# Minibinder design against an FCP1 homology domain protein

The target is an FCP1 homology domain-containing protein from a viral metagenome, and the sequence shown may be a single domain of it.

Target sequence: MEIRVDIDGTLCDYMDWDDAGEPVLESVFPRADVIDRVNELFDEGETIVIWTARVEGERAATEQQLRSFGVHYDRLEMGKPVFDLMIDDRARHPKDWLCGTAYGRPW

Starting minibinder, 72 residues: SMKKRLRVELVLAFKDENGEVAEIVVLDVDIEVDVDASEEEIREVVAEVVREIVEEKKKEGLKLLYVGMRVQ

The predicted pose of the binder on its target:
């Protein structure tokens, strides 16, 4: 099965900025629970595609970050379209996914 | 005191004034925390290390793009 996983807001928190335009560094850590679950799916033989809105010029830095997080994946796809909200029967919020809540599809 | 040493791998990517990736800093650092330190306390110590590097790169005209970290 092909499973697509976002980076920012999913595998790690968003980079936040304070009122002075400085990065809020306490918010940029990996989400170990999400990463562990993705790695379990990878180890079970699922195809993991990291799919990010980051641009192609950031590929090398993104690969280094994913390696530092210990994320296992098959492909990294850059340039995911930017959107505000996604309503889709195949989407899961990482919080809901980790709670083990069943959503009407046999995954 | 009841301290422990943790080794943390850090990856910091920096962009220049044109928005292009200009530098990737990869380093291992040792931090000292209380033996019973919470995950939040560990994150705060790591954030201070990262902040020092960010401030040095800011003097070179570089802005932080990404941070990667792993506690080993």
């Amino acid at each position: 099965m092909e499973i697509r996983v976002d980076i920012d807001g999913t595998l790690c928190d968003y980079m936040d900025w304070d009122d002075a335009g400085e990065p809020v560094l306490e918010s940029v850590f990996p989400r170990a629970d999400v990463i562990d679950r993705v790695n379990e799916l990878f180890d079970e033989g699922e195809t993991i595609v990291i799919w990010t809105a980051r641009v192609e010029g950031e590929r090398a830095a993104t690969e280094q970050q994913l390696r530092s997080f210990g994320v296992h994946y098959d492909r990294l796809e850059m340039g995911k379209p930017v959107f505000d909200l996604m309503i889709d029967d195949r989407a899961r919020h990482p919080k809901d996914w980790l709670c083990g809540t069943a959503y009407g599809r046999p995954w | 005191s009841m301290k422990k040493r943790l080794r943390v791998e850090l990856v910091l990517a920096f962009k220049d004034e044109n928005g292009e990736v200009a530098e990737i800093v990869v380093l291992d650092v040792d931090i000292e925390v209380d033996v019973d330190a919470s995950e939040e306390e560990i994150r705060e110590v790591v954030a201070e290390v990262v902040r020092e590097i960010v401030e040095e790169k800011k003097k070179e005209g570089l802005k932080l793009l990404y941070v990667g970290m792993r506690v080993q």

The site has a helical part, including target Glu58, Ala61, Gln64, Gln65 and Ser68, and a stretch from target Glu22 to Phe29 that mixes acidic and hydrophobic side chains. The starting binder meets the former mainly with its strands and the latter with its first helix and third strand. All structures and binding outcomes here are computed predictions, and none comes from an assay.

Mutations are always in the binder. Each variant is built on and compared with the reference, the best design so far.

## 1. Val11Ile + Arg70Lys

What Val11Ile + Arg70Lys does is reduce predicted binding. In the reference, binder Val11 rests against target Gln64 and Ser68, while binder Arg70 only grazes the site. Both mutations are conservative, yet the variant has no reliable bound model, and the old contacts do not explain why.

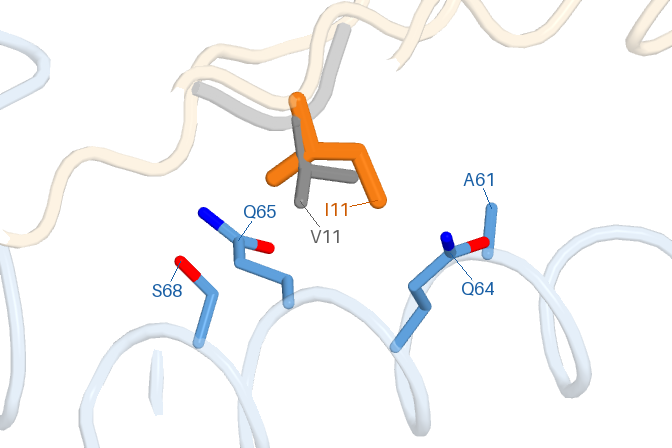
Val11Ile beside target Gln64 and Ser68, with the old side chain gray, the new one orange and target residues blue. In every panel, a dashed line is a polar contact in that particular model; the description keeps to bonds found in a majority of the models.

## 2. Val21Arg + Ala47Tyr

Predicted affinity after Val21Arg + Ala47Tyr is reduced. Binder Val21 originally contacts target Glu58, and binder Ala47 sits against target Leu25 and Glu26. Tyrosine may be too large for that helix position, but the variant's placement is uncertain and either mutation could be responsible.

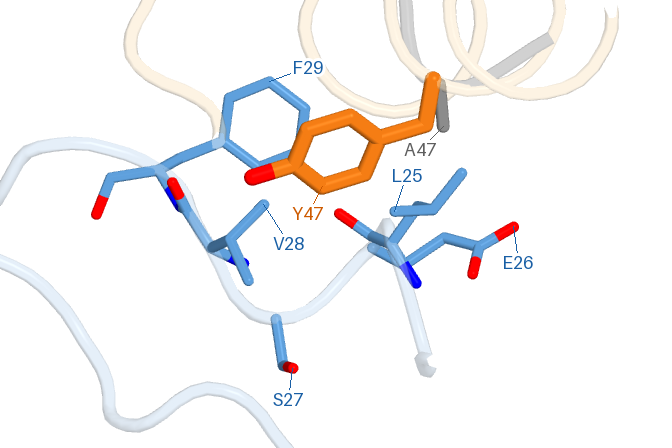
Ala47Tyr, overlaid on the reference pose, near target Leu25 and Glu26.

## 3. Tyr66Asp + Met69Ser

The Tyr66Asp + Met69Ser variant, modelled with the target, is seemingly a weaker binder. On the reference's third strand, Tyr66 contacts target Arg54, Glu58 and Ala61, hydrogen bonding to the glutamate, and binder Met69 meets target Phe29. No dependable pose emerges; the shorter side chains may give up packing, and aspartate could repel target Glu58.

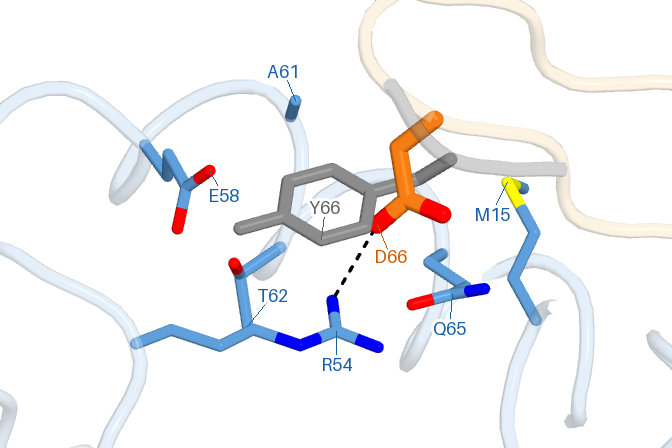
Tyr66Asp with target Arg54, Glu58 and Ala61.

## 4. Val26Ala + Leu64Ala

As a result of Val26Ala + Leu64Ala, some predicted affinity is lost. Binder Leu64 normally lies against target Met15 and Pro23, whereas binder Val26 scarcely reaches target Gln64. Lost hydrophobic contact is a plausible cause, though the new complex is too uncertain to confirm it.

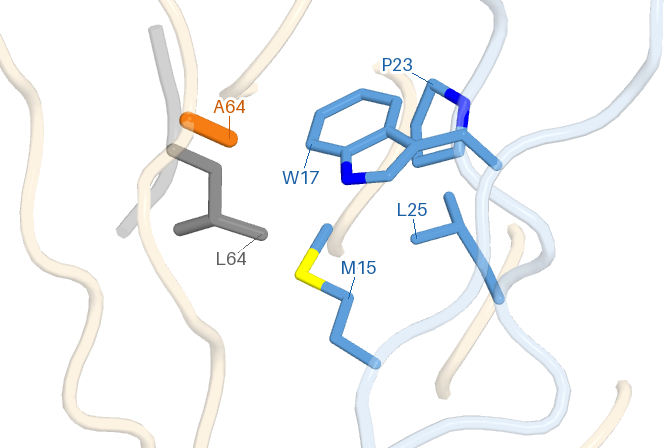
Leu64Ala with target Met15, Trp17 and Pro23.

## 5. Arg43Trp + Lys58Tyr

The Arg43Trp + Lys58Tyr pair reduces predicted affinity. On the reference's first helix, Arg43 leans on target Phe29, and binder Lys58 forms a salt bridge with target Glu22. The variant cannot be placed reliably, but tyrosine lacks the charge for that bridge, which may contribute.

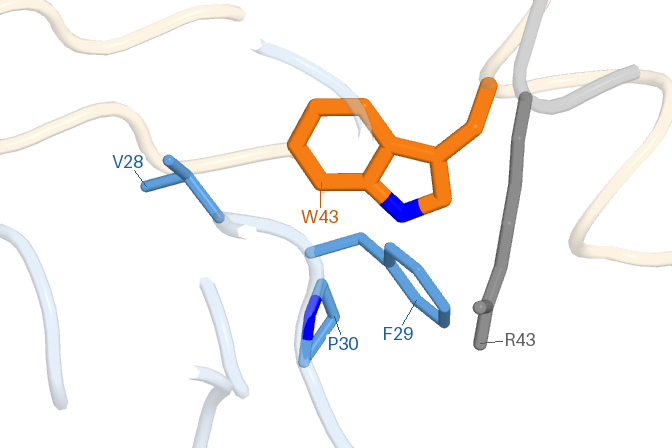
Arg43Trp with target Val28, Phe29 and Pro30.

## 6. Arg43Thr + Val46Ile + Leu64Trp

What Arg43Thr + Val46Ile + Leu64Trp does is weaken computed binding. Binder Arg43 and Val46 both start against target Phe29, and binder Leu64 against target Met15 and Pro23. Threonine may offer too little reach or tryptophan too much bulk; without a credible pose, both remain conjecture.

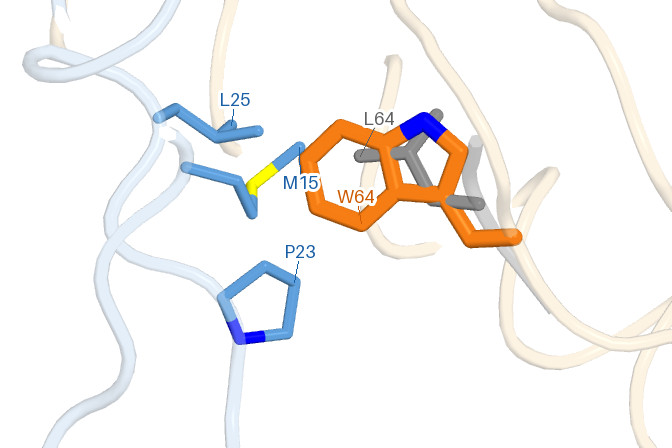
Leu64Trp with target Met15, Pro23 and Leu25.

## 7. Val46Ile + Met69Asn

Predicted affinity after Val46Ile + Met69Asn is improved. Both new side chains keep contact with target Phe29, and binder position 69 retains its backbone hydrogen bond to target Ser68. Binder Arg70 now settles against that serine too.

Isoleucine's extra carbon may fill space beside the aromatic ring, while the shorter asparagine may let the strand seat more closely, but their effects cannot be separated. Both mutations carry forward into the new reference.

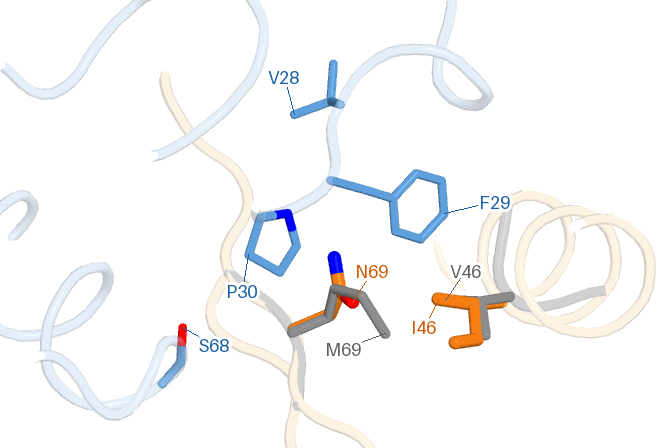
Met69Asn + Val46Ile with target Phe29 and Ser68.

## 8. Lys58Tyr + Val67Gln

The modelled Lys58Tyr + Val67Gln variant is seemingly a far weaker binder. In the reference, binder Lys58 pairs with target Glu22, and binder Val67 touches target Val28 while making a backbone hydrogen bond to target Gln65. The variant finds no convincing pose, perhaps because it both removes a charge pair and makes a hydrophobic contact polar.

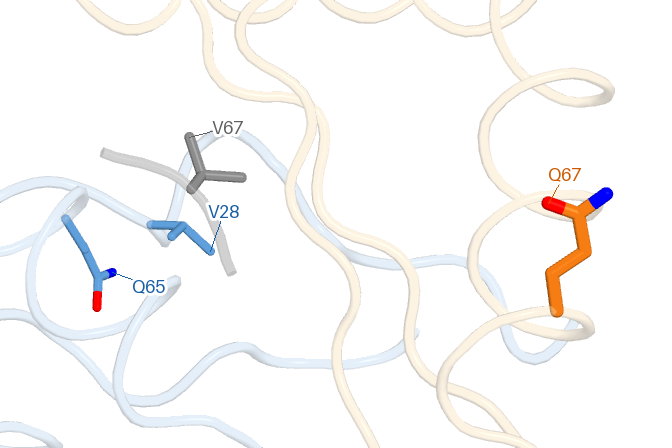
Val67Gln, overlaid on the reference pose, with target Val28 and Gln65.

## 9. Glu9Pro + Arg51Leu

As a result of Glu9Pro + Arg51Leu, much predicted affinity is lost. Binder Arg51 ordinarily lies along target Leu25 and forms a salt bridge with target Glu26; binder Glu9 just brushes target Ser68. The new binding geometry is unresolved. Leucine cannot keep the bridge, and proline, lacking a backbone NH, may disrupt the first strand.

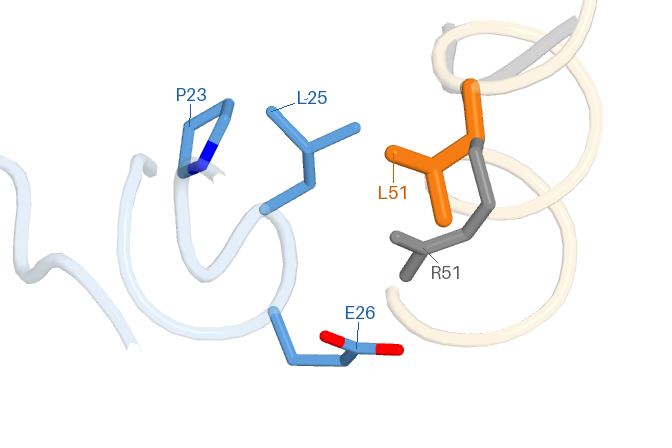
Arg51Leu, overlaid on the reference pose, with target Leu25 and Glu26.

## 10. Glu9Ser + Ile24Tyr + Asn69Gln

The Glu9Ser + Ile24Tyr + Asn69Gln combination sharply reduces predicted affinity. In the reference, binder Ile24 fits against target Ala60, Ala61 and Gln64, binder Asn69 meets target Phe29 and Ser68, and binder Glu9 is peripheral. The larger tyrosine and glutamine could crowd the interface, though no trustworthy model shows this.

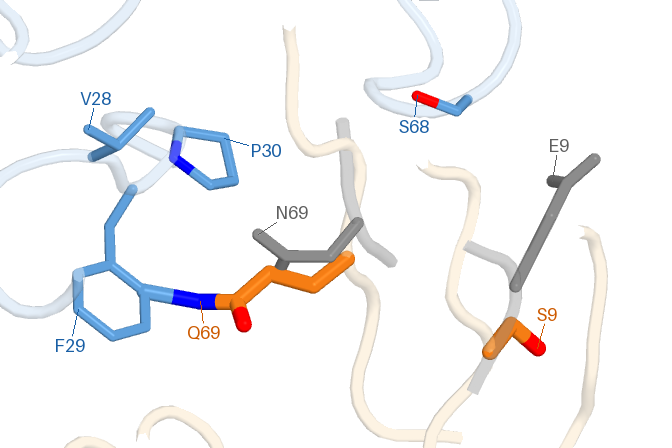
Asn69Gln + Glu9Ser with target Phe29 and Ser68.

## 11. Val11His + Val26Gln + Ala47Asn

What Val11His + Val26Gln + Ala47Asn does is lower expected binding. Binder Val11 and, marginally, Val26 face target Gln64 in the reference, and binder Ala47 adjoins target Leu25 and Glu26. Each small nonpolar side chain becomes larger and more polar, which may spoil close packing, but the resulting pose is indeterminate.

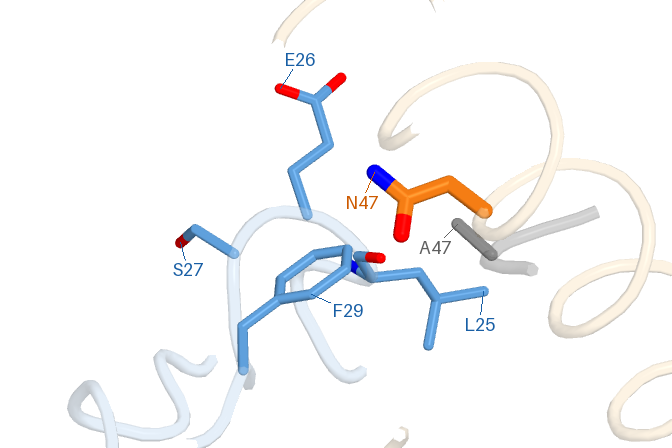
Ala47Asn with target Leu25, Glu26 and Phe29.

## 12. Leu12Val + Tyr66Leu

Predicted affinity after Leu12Val + Tyr66Leu is greatly improved. Binder Leu66 keeps the tyrosine's contacts with target Ala61 and Gln65 but gives up those with target Arg54 and Glu58, including the hydrogen bond. Elsewhere, binder Glu9 gains a salt bridge to target Arg67, and binder Val11 loses contact with target Ser68.

A compact aliphatic side chain may let the strands sit better against the target helix. Binder position 12 has no persistent target contact before or after, although it could act through the fold. Both mutations join the reference.

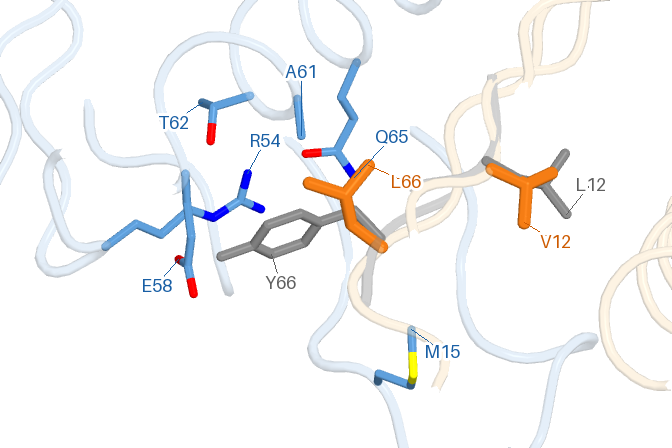
Tyr66Leu + Leu12Val with target Arg54, Glu58, Ala61 and Gln65.

## 13. Arg43His + Val45Ala + Arg70Asn

The Arg43His + Val45Ala + Arg70Asn variant, modelled in complex, is seemingly a stronger binder. Binder His43 takes over the arginine's contact with target Phe29, and binder Val67 recovers its starting contact with target Val28. Binder Asn70 only skims target Ser68, where arginine packs more fully, and binder position 45 remains without steady contact.

Histidine's ring may suit the neighboring phenylalanine, but the contacts do not single out a cause. All three mutations carry forward.

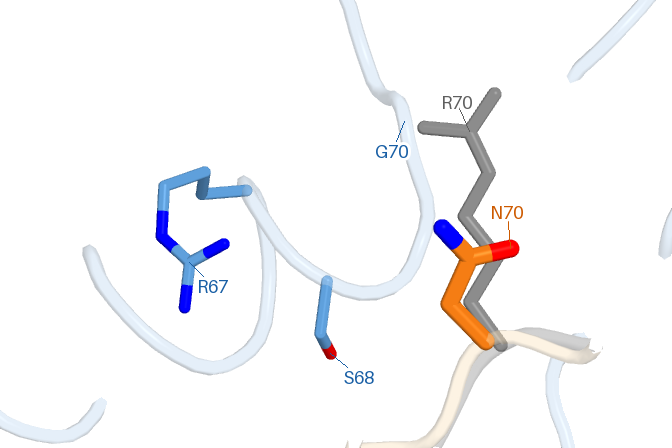
Arg70Asn with target Arg67, Ser68 and Gly70.

## 14. Val67His + Asn70Leu

As a result of Val67His + Asn70Leu, a great deal of computed affinity is lost. Binder His67 keeps the backbone hydrogen bond to target Gln65 and adds a hydrogen bond to the backbone of target Leu25, while binder Leu70 makes fuller contact with target Ser68. However, binder position 67 no longer packs against target Val28, and binder Ala47 parts from target Leu25. The new interactions apparently fail to repay the lost hydrophobic fit.

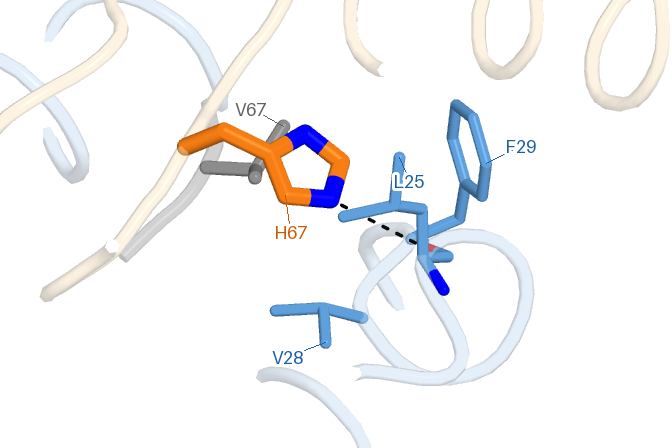
Val67His with target Leu25, Val28 and Phe29.

## 15. His43Arg + Leu66Tyr

The His43Arg + Leu66Tyr double reversion strongly reduces predicted affinity. Binder Arg43 still meets target Phe29, and binder Tyr66 again reaches target Arg54 and hydrogen bonds to target Glu58. Binder Val11 regains target Ser68, while binder Ile24 trades target Ala60 for Gln64.

These shifts suggest that tyrosine seats the strands less favorably despite its wider reach, consistent with variant 12. Neither comparison isolates it, however.

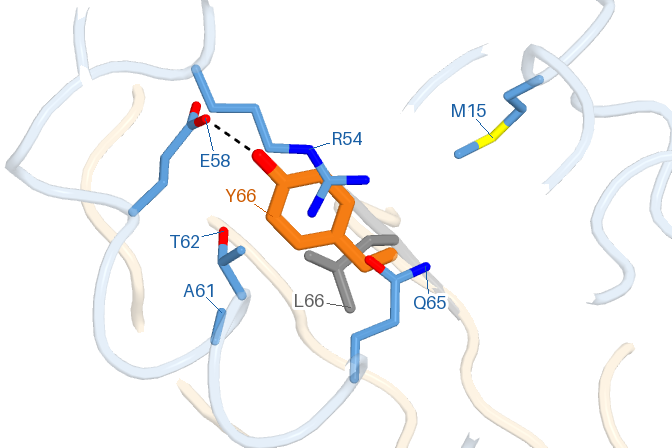
Leu66Tyr with target Arg54, Glu58, Ala61 and Gln65.

## 16. Val11Gln + Lys58Asn + Leu66Phe

What Val11Gln + Lys58Asn + Leu66Phe does is cut predicted binding severely. In the reference, binder Val11 contacts target Gln64, binder Lys58 pairs with target Glu22, and binder Leu66 meets target Ala61 and Gln65. No well-defined complex results. Added polarity, the missing charge and renewed aromatic bulk are all possible causes.

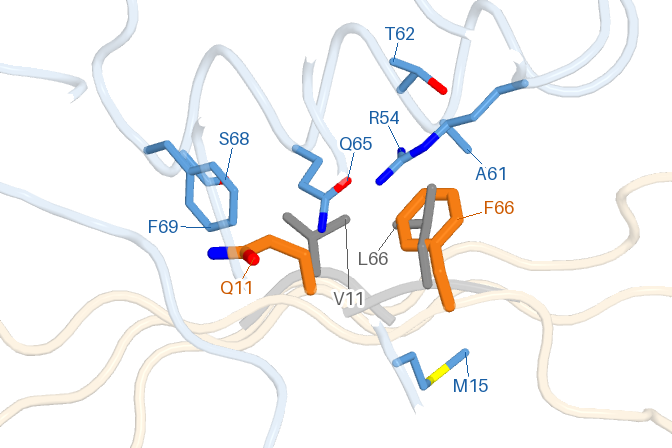
Leu66Phe + Val11Gln with target Ala61, Gln65 and Ser68.

## The final design and what the target favors

The best design overall is variant 13, carrying Leu12Val + Arg43His + Val45Ala + Val46Ile + Tyr66Leu + Met69Asn + Arg70Asn. It is predicted to bind far better than the start, with a confidently modelled interface.

Final sequence: SMKKRLRVELVVAFKDENGEVAEIVVLDVDIEVDVDASEEEIHEAIAEVVREIVEEKKKEGLKLLLVGNNVQ

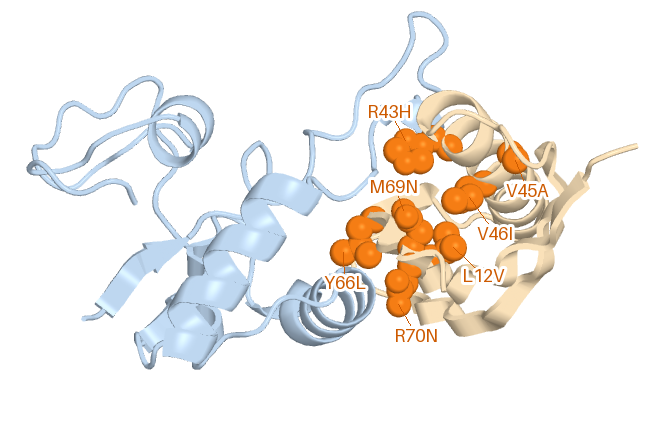
The final complex, with the target pale blue, the binder pale orange and side chains that differ from the start as orange spheres.

The predictions favor a third strand with backbone hydrogen bonds to target Gln65 and Ser68 and modestly sized side chains: binder Leu64 against target Met15 and Pro23, binder Leu66 against target Ala61, and binder Val67 against target Val28. Around target Phe29, they favor binder His43, Ile46 and Asn69, a mix of polar and aliphatic groups. Elsewhere, compact nonpolar residues suit the site, with binder Val11 and Ile24 on the target helix and binder Ala47 beside target Leu25. The favored design also matches charges, pairing binder Lys58, Arg51 and Glu9 with target Glu22, Glu26 and Arg67, respectively.

The predictions disfavor variants with aromatic or acidic residues at binder position 66, polar ones at 67, larger ones at 11, 24 or 47, drastic size changes at 64, proline at 9, or loss of positive charge at 51 or 58. Because every variant combines mutations, these preferences are inferences. Overall, the models appear to reward close fit and preserved salt bridges more than additional side-chain hydrogen bonds.